Biochemist: How does a nanobody grip a sheet where tyrosines and aliphatic side chains lie beside an acidic loop? It has to cover greasy surface while accommodating polar groups. The target is the J517_1871 family lipoprotein from Vibrio cholerae.

Target sequence: MKQLSLLGILIALGGCASPIDDVLNNRFSQIQAQPVPVALVGTWVGSVGPYLVTMQFGEDGKGTYHYTYLGTPIVQQTKYSSGEVFVEDGTRILVIDAKAQAITVKSPHGGDAFILNRE

Starting nanobody: EVQLVESGGGVVQPGGSLRLSCAASGFTISLYIMAWYRQAAGIERELIASIIYSGTTIYVDSVKGRFTISRDNSENTMYLQMNSLRAEDTGLYYCARPKTPFQPYTYWGQGTLVTVSS

Folding the sequences together gives this model.
Amino acid sequence: MKQLSLLGILIALGGCASPIDDVLNNRFSQIQAQPVPVALVGTWVGSVGPYLVTMQFGEDGKGTYHYTYLGTPIVQQTKYSSGEVFVEDGTRILVIDAKAQAITVKSPHGGDAFILNRE
Amino acid sequence: EVQLVESGGGVVQPGGSLRLSCAASGFTISLYIMAWYRQAAGIERELIASIIYSGTTIYVDSVKGRFTISRDNSENTMYLQMNSLRAEDTGLYYCARPKTPFQPYTYWGQGTLVTVSS
Repeated sequence: MKQLSLLGILIALGGCASPIDDVLNNRFSQIQAQPVPVALVGTWVGSVGPYLVTMQFGEDGKGTYHYTYLGTPIVQQTKYSSGEVFVEDGTRILVIDAKAQAITVKSPHGGDAFILNRE
Repeated sequence: EVQLVESGGGVVQPGGSLRLSCAASGFTISLYIMAWYRQAAGIERELIASIIYSGTTIYVDSVKGRFTISRDNSENTMYLQMNSLRAEDTGLYYCARPKTPFQPYTYWGQGTLVTVSS
């Protein structure tokens, strides 16, 4: 079934992010996690702005993404594919460098890069 | 372009109720932390409630049990149900998409005025 017709109108009207893709397809559930480079496997911790962020990557590309918001832990599943981390809440994170003890991450939409250190 | 548009403010008597709406465009509301703030005259905006990705809700003590934050993902809209309103609830109410680790800006609506007068 092509379900783009009605909800595709939202996409066509000028630069808005499309809720259609999220509604018609659970994008995170459709992503196939890919094996990570050996250098990424493990747990990585660092500051991203005012937040202390933890990311964990398993060999199969499945992992977690964690920080605290207003005293509440935010823990999300992640999937790795081709240098990009997809978070189940729709957040996307690029891994732009990976060394034995540190990785560099950023938003795909620009802005600062951040260093996370191997735990 | 991220836009947030509040509606539903008005004048009510103490003990009354109002339901505020925040229509979001430019992003999918269910993927983000969303919040309501209020600002009384001469005071900084204060956070009053948030809803996070899982649907977990967070409230400041002054509104717990009286206010309910919710969202309708099919309408891309967040709500604030305000019950048992008090004079101190008077103010300009803003919806917001707060900063998170990979989202470095807070986005604000224009605000909707709530007046609780006896």

Structural biologist: Every structure and outcome here reflects how a prediction model sees the interface, with nothing measured at the bench. We compare each mutant with the parent sequence, meaning the best design so far.

Biochemist: What does T100G do in the binder's CDR3?

Structural biologist: It leaves predicted binding about the same. Threonine only brushes target Y51 and Y67, while glycine grazes Y51 alone, in a shifted pose. The side chain seems to contribute little here, and the parent sequence keeps T100.

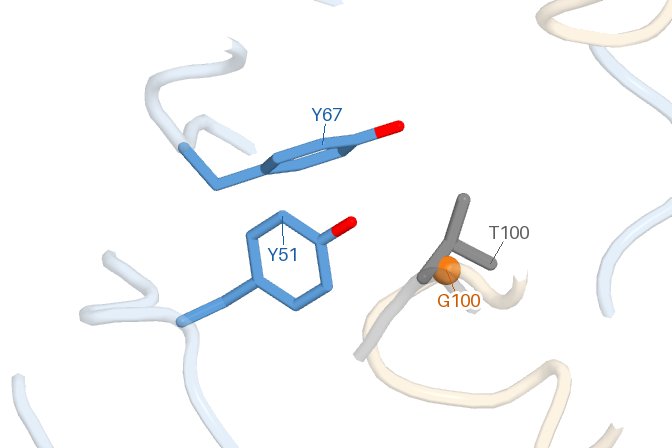
T100G is shown near target Y51 and Y67, with the old side chain gray, the new one orange and target residues blue. Only one of the repeated predictions is pictured each time, with dashes for its possible hydrogen bonds; some don't hold up in repeat predictions, and the text doesn't count them.

Biochemist: And L31G in CDR1, together with T100P?

Structural biologist: That mutant is a poorer predicted binder. Glycine gives up leucine's packing against target D89, while proline, like threonine, just skims target Y51 and Y67. The pose moves, and binder Y53 leaves target I74. Either change could be responsible, and neither is kept.

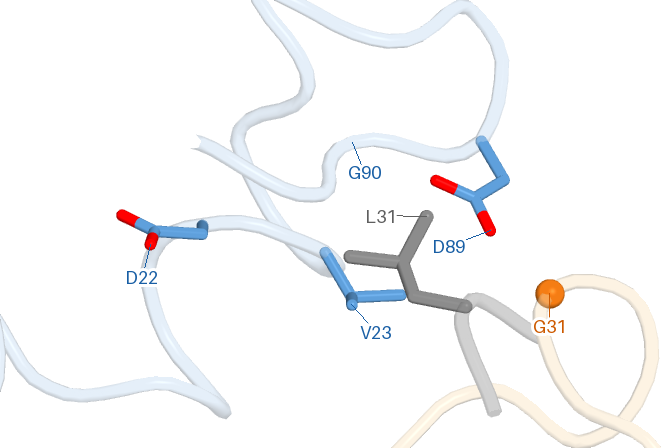
L31G is shown with target D22, V23, D89 and G90.

Biochemist: What about Y32H, also in CDR1?

Structural biologist: It is predicted to improve binding. Tyrosine has no steady partner, whereas histidine rests against target D89 and hydrogen-bonds to its backbone. The pose adjusts, bringing binder I33, T100 and Q103 against target I74, Y67 and T91, respectively. The smaller ring probably places a donor where the acidic loop can use it. H32 joins the parent sequence.

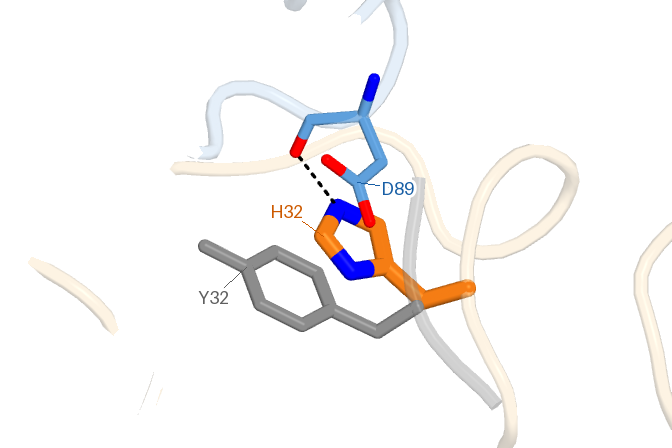
Y32H is shown beside target D89.

Biochemist: How does P101Y fare in CDR3?

Structural biologist: It underperforms badly in silico. Proline nestles among target V48, Y51, V53, Y65 and Y67, and its backbone hydrogen-bonds to Y65. With tyrosine, the nanobody cannot be placed reliably. Losing that compact fit is a plausible cause, so proline stays.

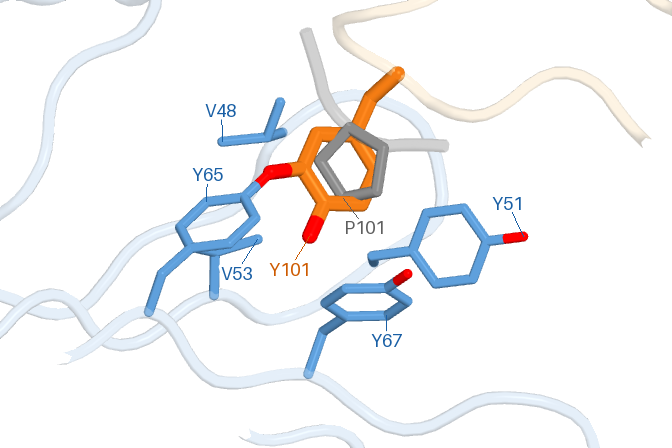
P101Y is shown among target V48, Y51, V53, Y65 and Y67.

Biochemist: What happens with I33Y in CDR1?

Structural biologist: Predicted binding is essentially unchanged. Tyrosine covers the same target residues as isoleucine, Y67, Y69 and I74, although binder I58 loses its contact with Y69. The ring recruits no new partner, and I33 remains.

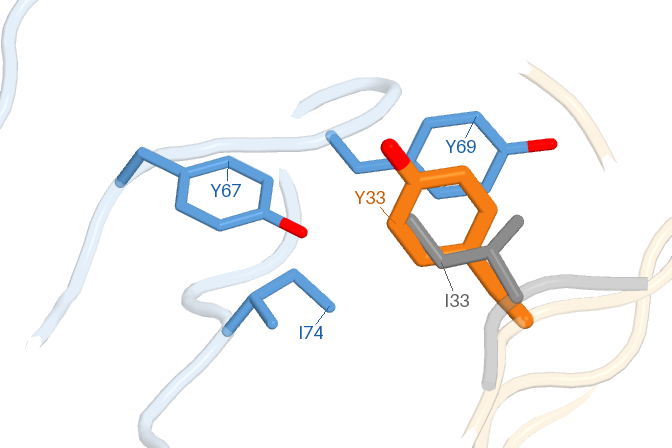
I33Y is shown with target Y67, Y69 and I74.

Biochemist: And P101H?

Structural biologist: This is a far poorer predicted binder, and it is set aside. Proline's seat among the target's valines and tyrosines gives way to an uncertain pose. Burying a polar imidazole there may be costly, but there are no dependable new contacts to check that against.

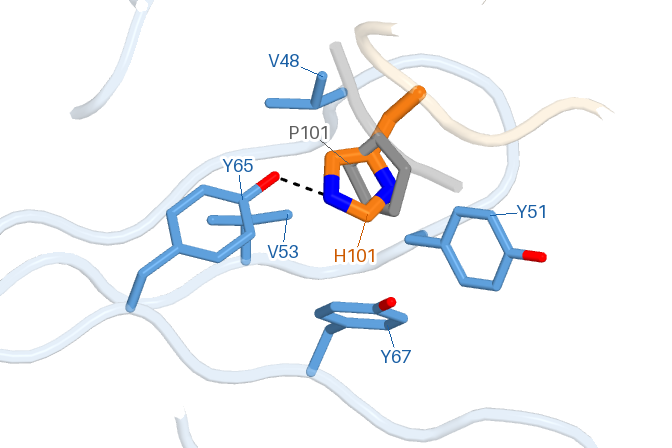
P101H is shown with target V48, Y51, V53, Y65 and Y67.

Biochemist: What about I58V in CDR2, combined with P101W?

Structural biologist: The pair is predicted to impair binding severely. In the parent sequence, I58 lies against target Y69 and L70, and P101 occupies the valine and tyrosine cluster. The mutant has no trustworthy placement and is dropped. The other substitutions at 101 make tryptophan the likelier cause, though its effect isn't isolated.

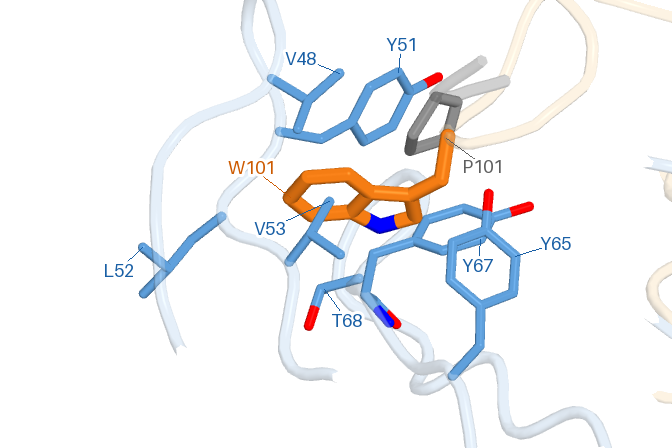
P101W is laid onto the earlier design's pose, with target residues including V48, Y51, V53, Y65 and Y67.

Biochemist: How does the binder respond to L31H?

Structural biologist: It performs about as well in silico. Histidine only grazes target D89, where leucine packs, and binder Q103 slips off target T91. Those contacts appear dispensable in this setting, but with nothing gained, L31 stays.

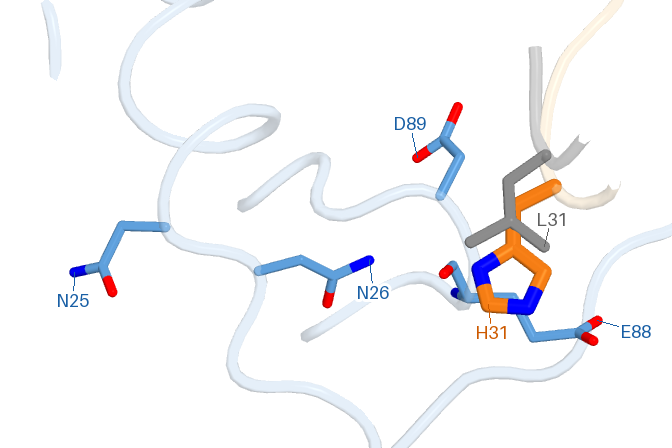
L31H is shown near target N25, N26, E88 and D89.

Biochemist: What does an aliphatic replacement, P101I, do?

Structural biologist: It underperforms by a wide margin in silico. Isoleucine still meets target V48, Y51 and Y67, but loses V53 and Y65, including the backbone hydrogen bond. Binder K99 also loses its backbone bond to target Y51, while binder S50 and T100 stop packing against target Y69 and Y67. Hydrophobicity alone seems insufficient, and proline, which is retained, may also help shape the loop.

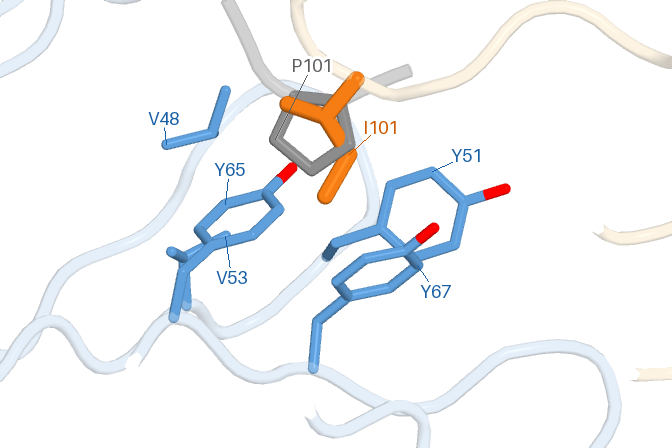
P101I is shown among target V48, Y51, V53, Y65 and Y67.

Biochemist: And two glutamines, L31Q in CDR1 and I52Q in CDR2?

Structural biologist: Together they make a much poorer predicted binder. Q31 trades packing on target D89 for glancing contact with E88 and D89. Q52 retains target Y69 and I74 but loses T72. Binder P98 gains contact with Y69, yet binder S50 loses both its hydrogen bond and its packing there, and binder Y53 leaves I74. An amide may suit this greasy patch poorly, though the two changes can't be separated. Neither carries forward.

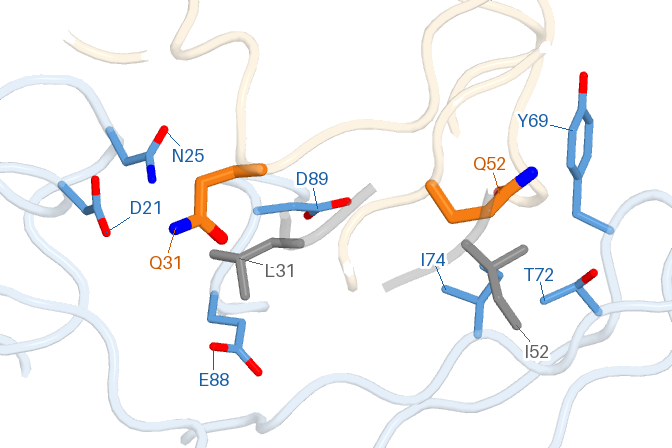
I52Q and L31Q are shown with target residues including Y69, T72, I74, E88 and D89.

Biochemist: What comes of I52V with P98I in CDR3?

Structural biologist: This mutant outperforms the parent sequence in silico and replaces it. Valine gives up target T72 but holds Y69 and I74, and isoleucine presses against Y69, which proline scarcely reaches. Binder Y53 exchanges packing on target I74 for a hydrogen bond to target E88. Fuller coverage of Y69 could help, but neither change can take the credit alone.

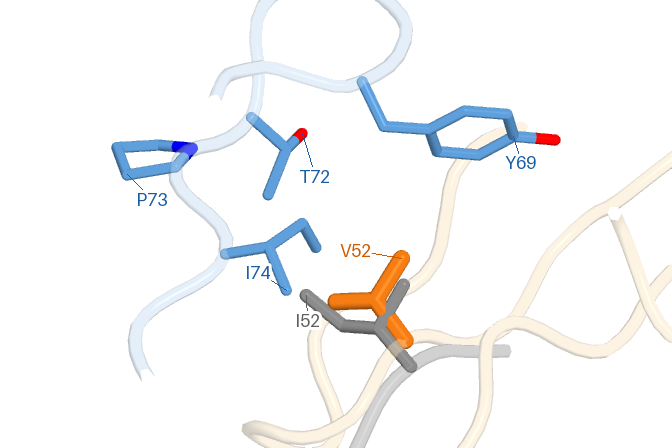
I52V is shown with target Y69, T72, P73 and I74.

Biochemist: What if that side chain is removed, with V52G?

Structural biologist: The change is predicted to impair binding sharply. Valine bridges target Y69 and I74, whereas glycine holds nothing steadily. The pose shifts, binder I33 leaves target Y67, and binder S50 loses its hydrogen bond and packing with Y69. A branched nonpolar group here apparently supports its neighbours too, so V52 stays.

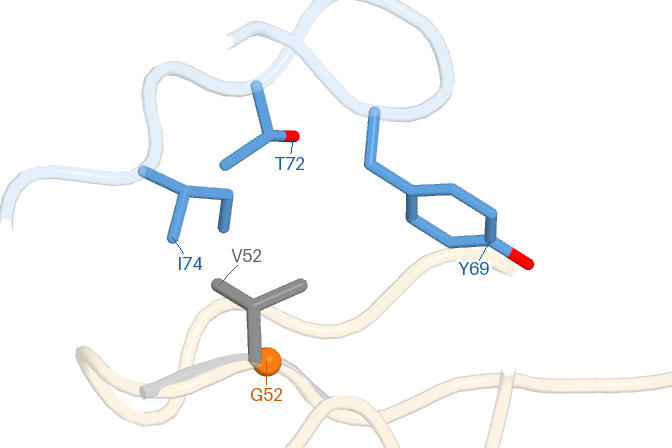
V52G is shown beside target Y69, T72 and I74.

Biochemist: And Y53S, next door in CDR2?

Structural biologist: That gives a better predicted binder, and S53 enters the parent sequence. Tyrosine's hydrogen bond to target E88 disappears, and serine only skims target I74 and Q76. Binder L31, however, now settles against E88. Removing the bulky ring may let CDR1 sit better against the acidic loop, since serine's own contacts don't explain the gain.

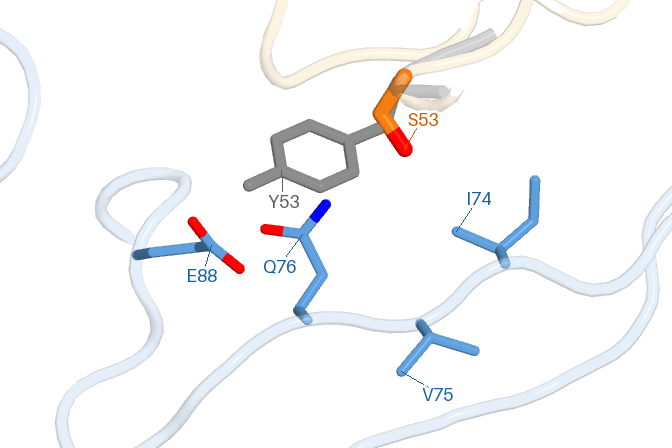
Y53S is shown with target I74, V75, Q76 and E88.

Biochemist: How does T100P behave by itself?

Structural biologist: It is roughly neutral for predicted binding. Threonine now packs against target Y67, while proline lightly touches target Y65, Y67, D89 and T91. Binder K99 loses its backbone bond to target Y51, but binder F102 gains one to target S107, and V52 reaches target T72. These may offset one another, and T100 is kept.

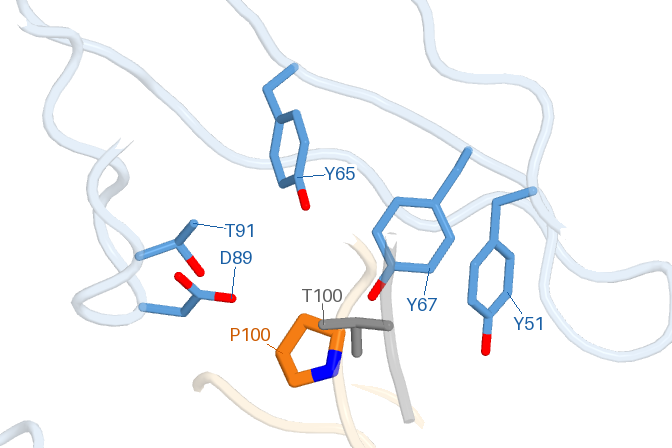
T100P is shown near target Y51, Y65, Y67, D89 and T91.

Biochemist: What about P101F?

Structural biologist: In silico, it comes out about level with the parent sequence, which keeps proline. Phenylalanine retains target V48 and Y51 and exchanges V53, Y65 and Y67 for G49 and F114. Binder V2 gains target I20 and L24, and binder F27 gains target V23. Meanwhile, binder F102 loses target V105 and F114, and Q103 loses its hydrogen bond to target T91.

So a large ring can be accommodated at 101, perhaps through compensating contacts. The parent sequence has also changed since the other substitutions there, so this tolerance may not be peculiar to phenylalanine.

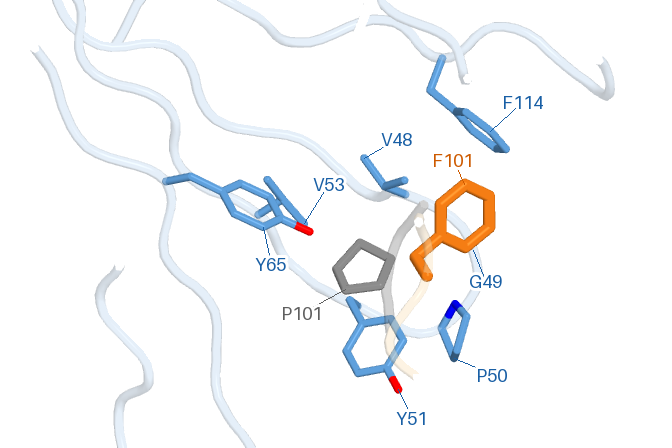
P101F is shown with target residues including V48, G49, Y51 and F114.

Biochemist: And I58L together with I98P?

Structural biologist: Predicted binding hardly moves, and neither change is adopted. Leucine at 58 covers target Y69 and L70 just as isoleucine does, while proline at 98 withdraws to the fringe of Y69. Packing from 98 may be dispensable, unless leucine is compensating.

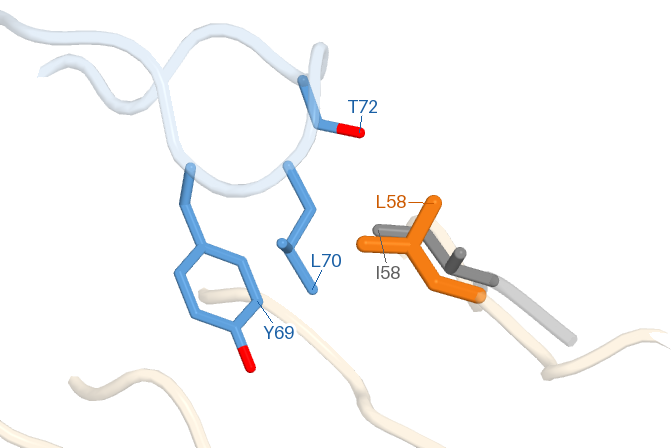
I58L is shown beside target Y69, L70 and T72.

Biochemist: What does I98G do?

Structural biologist: It yields a comparable predicted binder, so I98 remains. Glycine loses isoleucine's contact with target Y69, and binder K99 loses its backbone bond to target Y51. Neither seems essential, which suggests that the side chain at 52 matters much more than the one at 98.

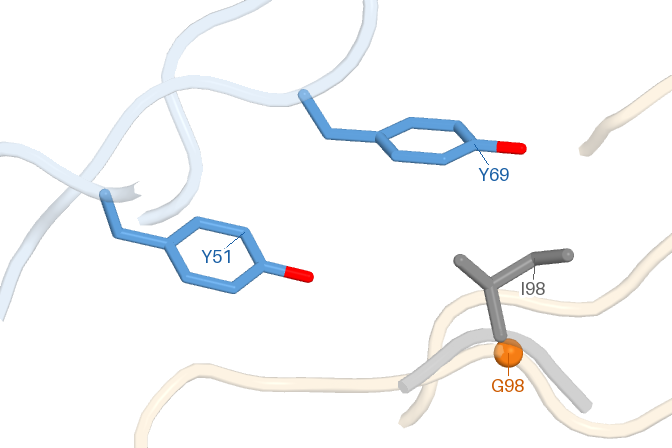
I98G is shown with target Y51 and Y69.

Biochemist: Which design comes out best overall?

Structural biologist: The one carrying Y32H, I52V, Y53S and P98I. It is a far better predicted binder than the start, with a confidently modelled interface.

Final nanobody: EVQLVESGGGVVQPGGSLRLSCAASGFTISLHIMAWYRQAAGIERELIASIVSSGTTIYVDSVKGRFTISRDNSENTMYLQMNSLRAEDTGLYYCARIKTPFQPYTYWGQGTLVTVSS

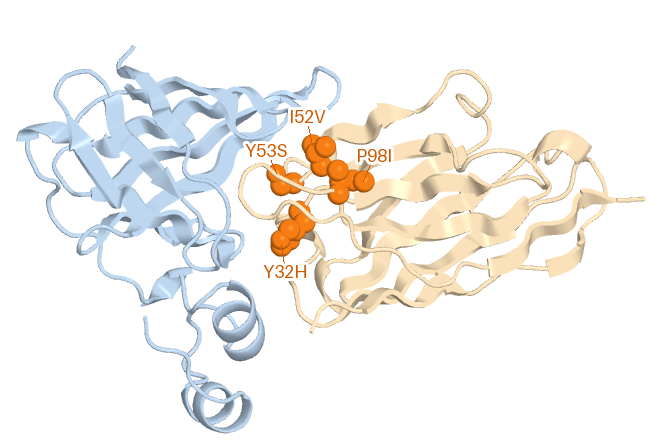
The whole final complex is shown with the target pale blue, the binder pale orange and side chains that differ from the start as orange spheres.

Biochemist: So what does this target want from a binder?

Structural biologist: The predictions favor nonpolar packing across the sheet, with a few well-placed polar groups. Binder P101 fits the valine and tyrosine cluster, beside F102, which reaches toward target I93, V105 and F114. Binder I33, V52 and I58 surround target Y69, while S50 hydrogen-bonds to it. The case for F102 and S50 rests on contacts alone, since neither is varied. Near the acidic loop, the predictions prefer histidine at binder position 32 and a small serine at 53 over tyrosines.

Binder positions 98 and 100 tolerate some variation, as does 33, which accepts an aromatic ring. The predictions argue against stripping the side chain from 52, and less certainly against making it polar. Proline is the safest choice at 101, where only phenylalanine matches it, in one background and with rearranged contacts.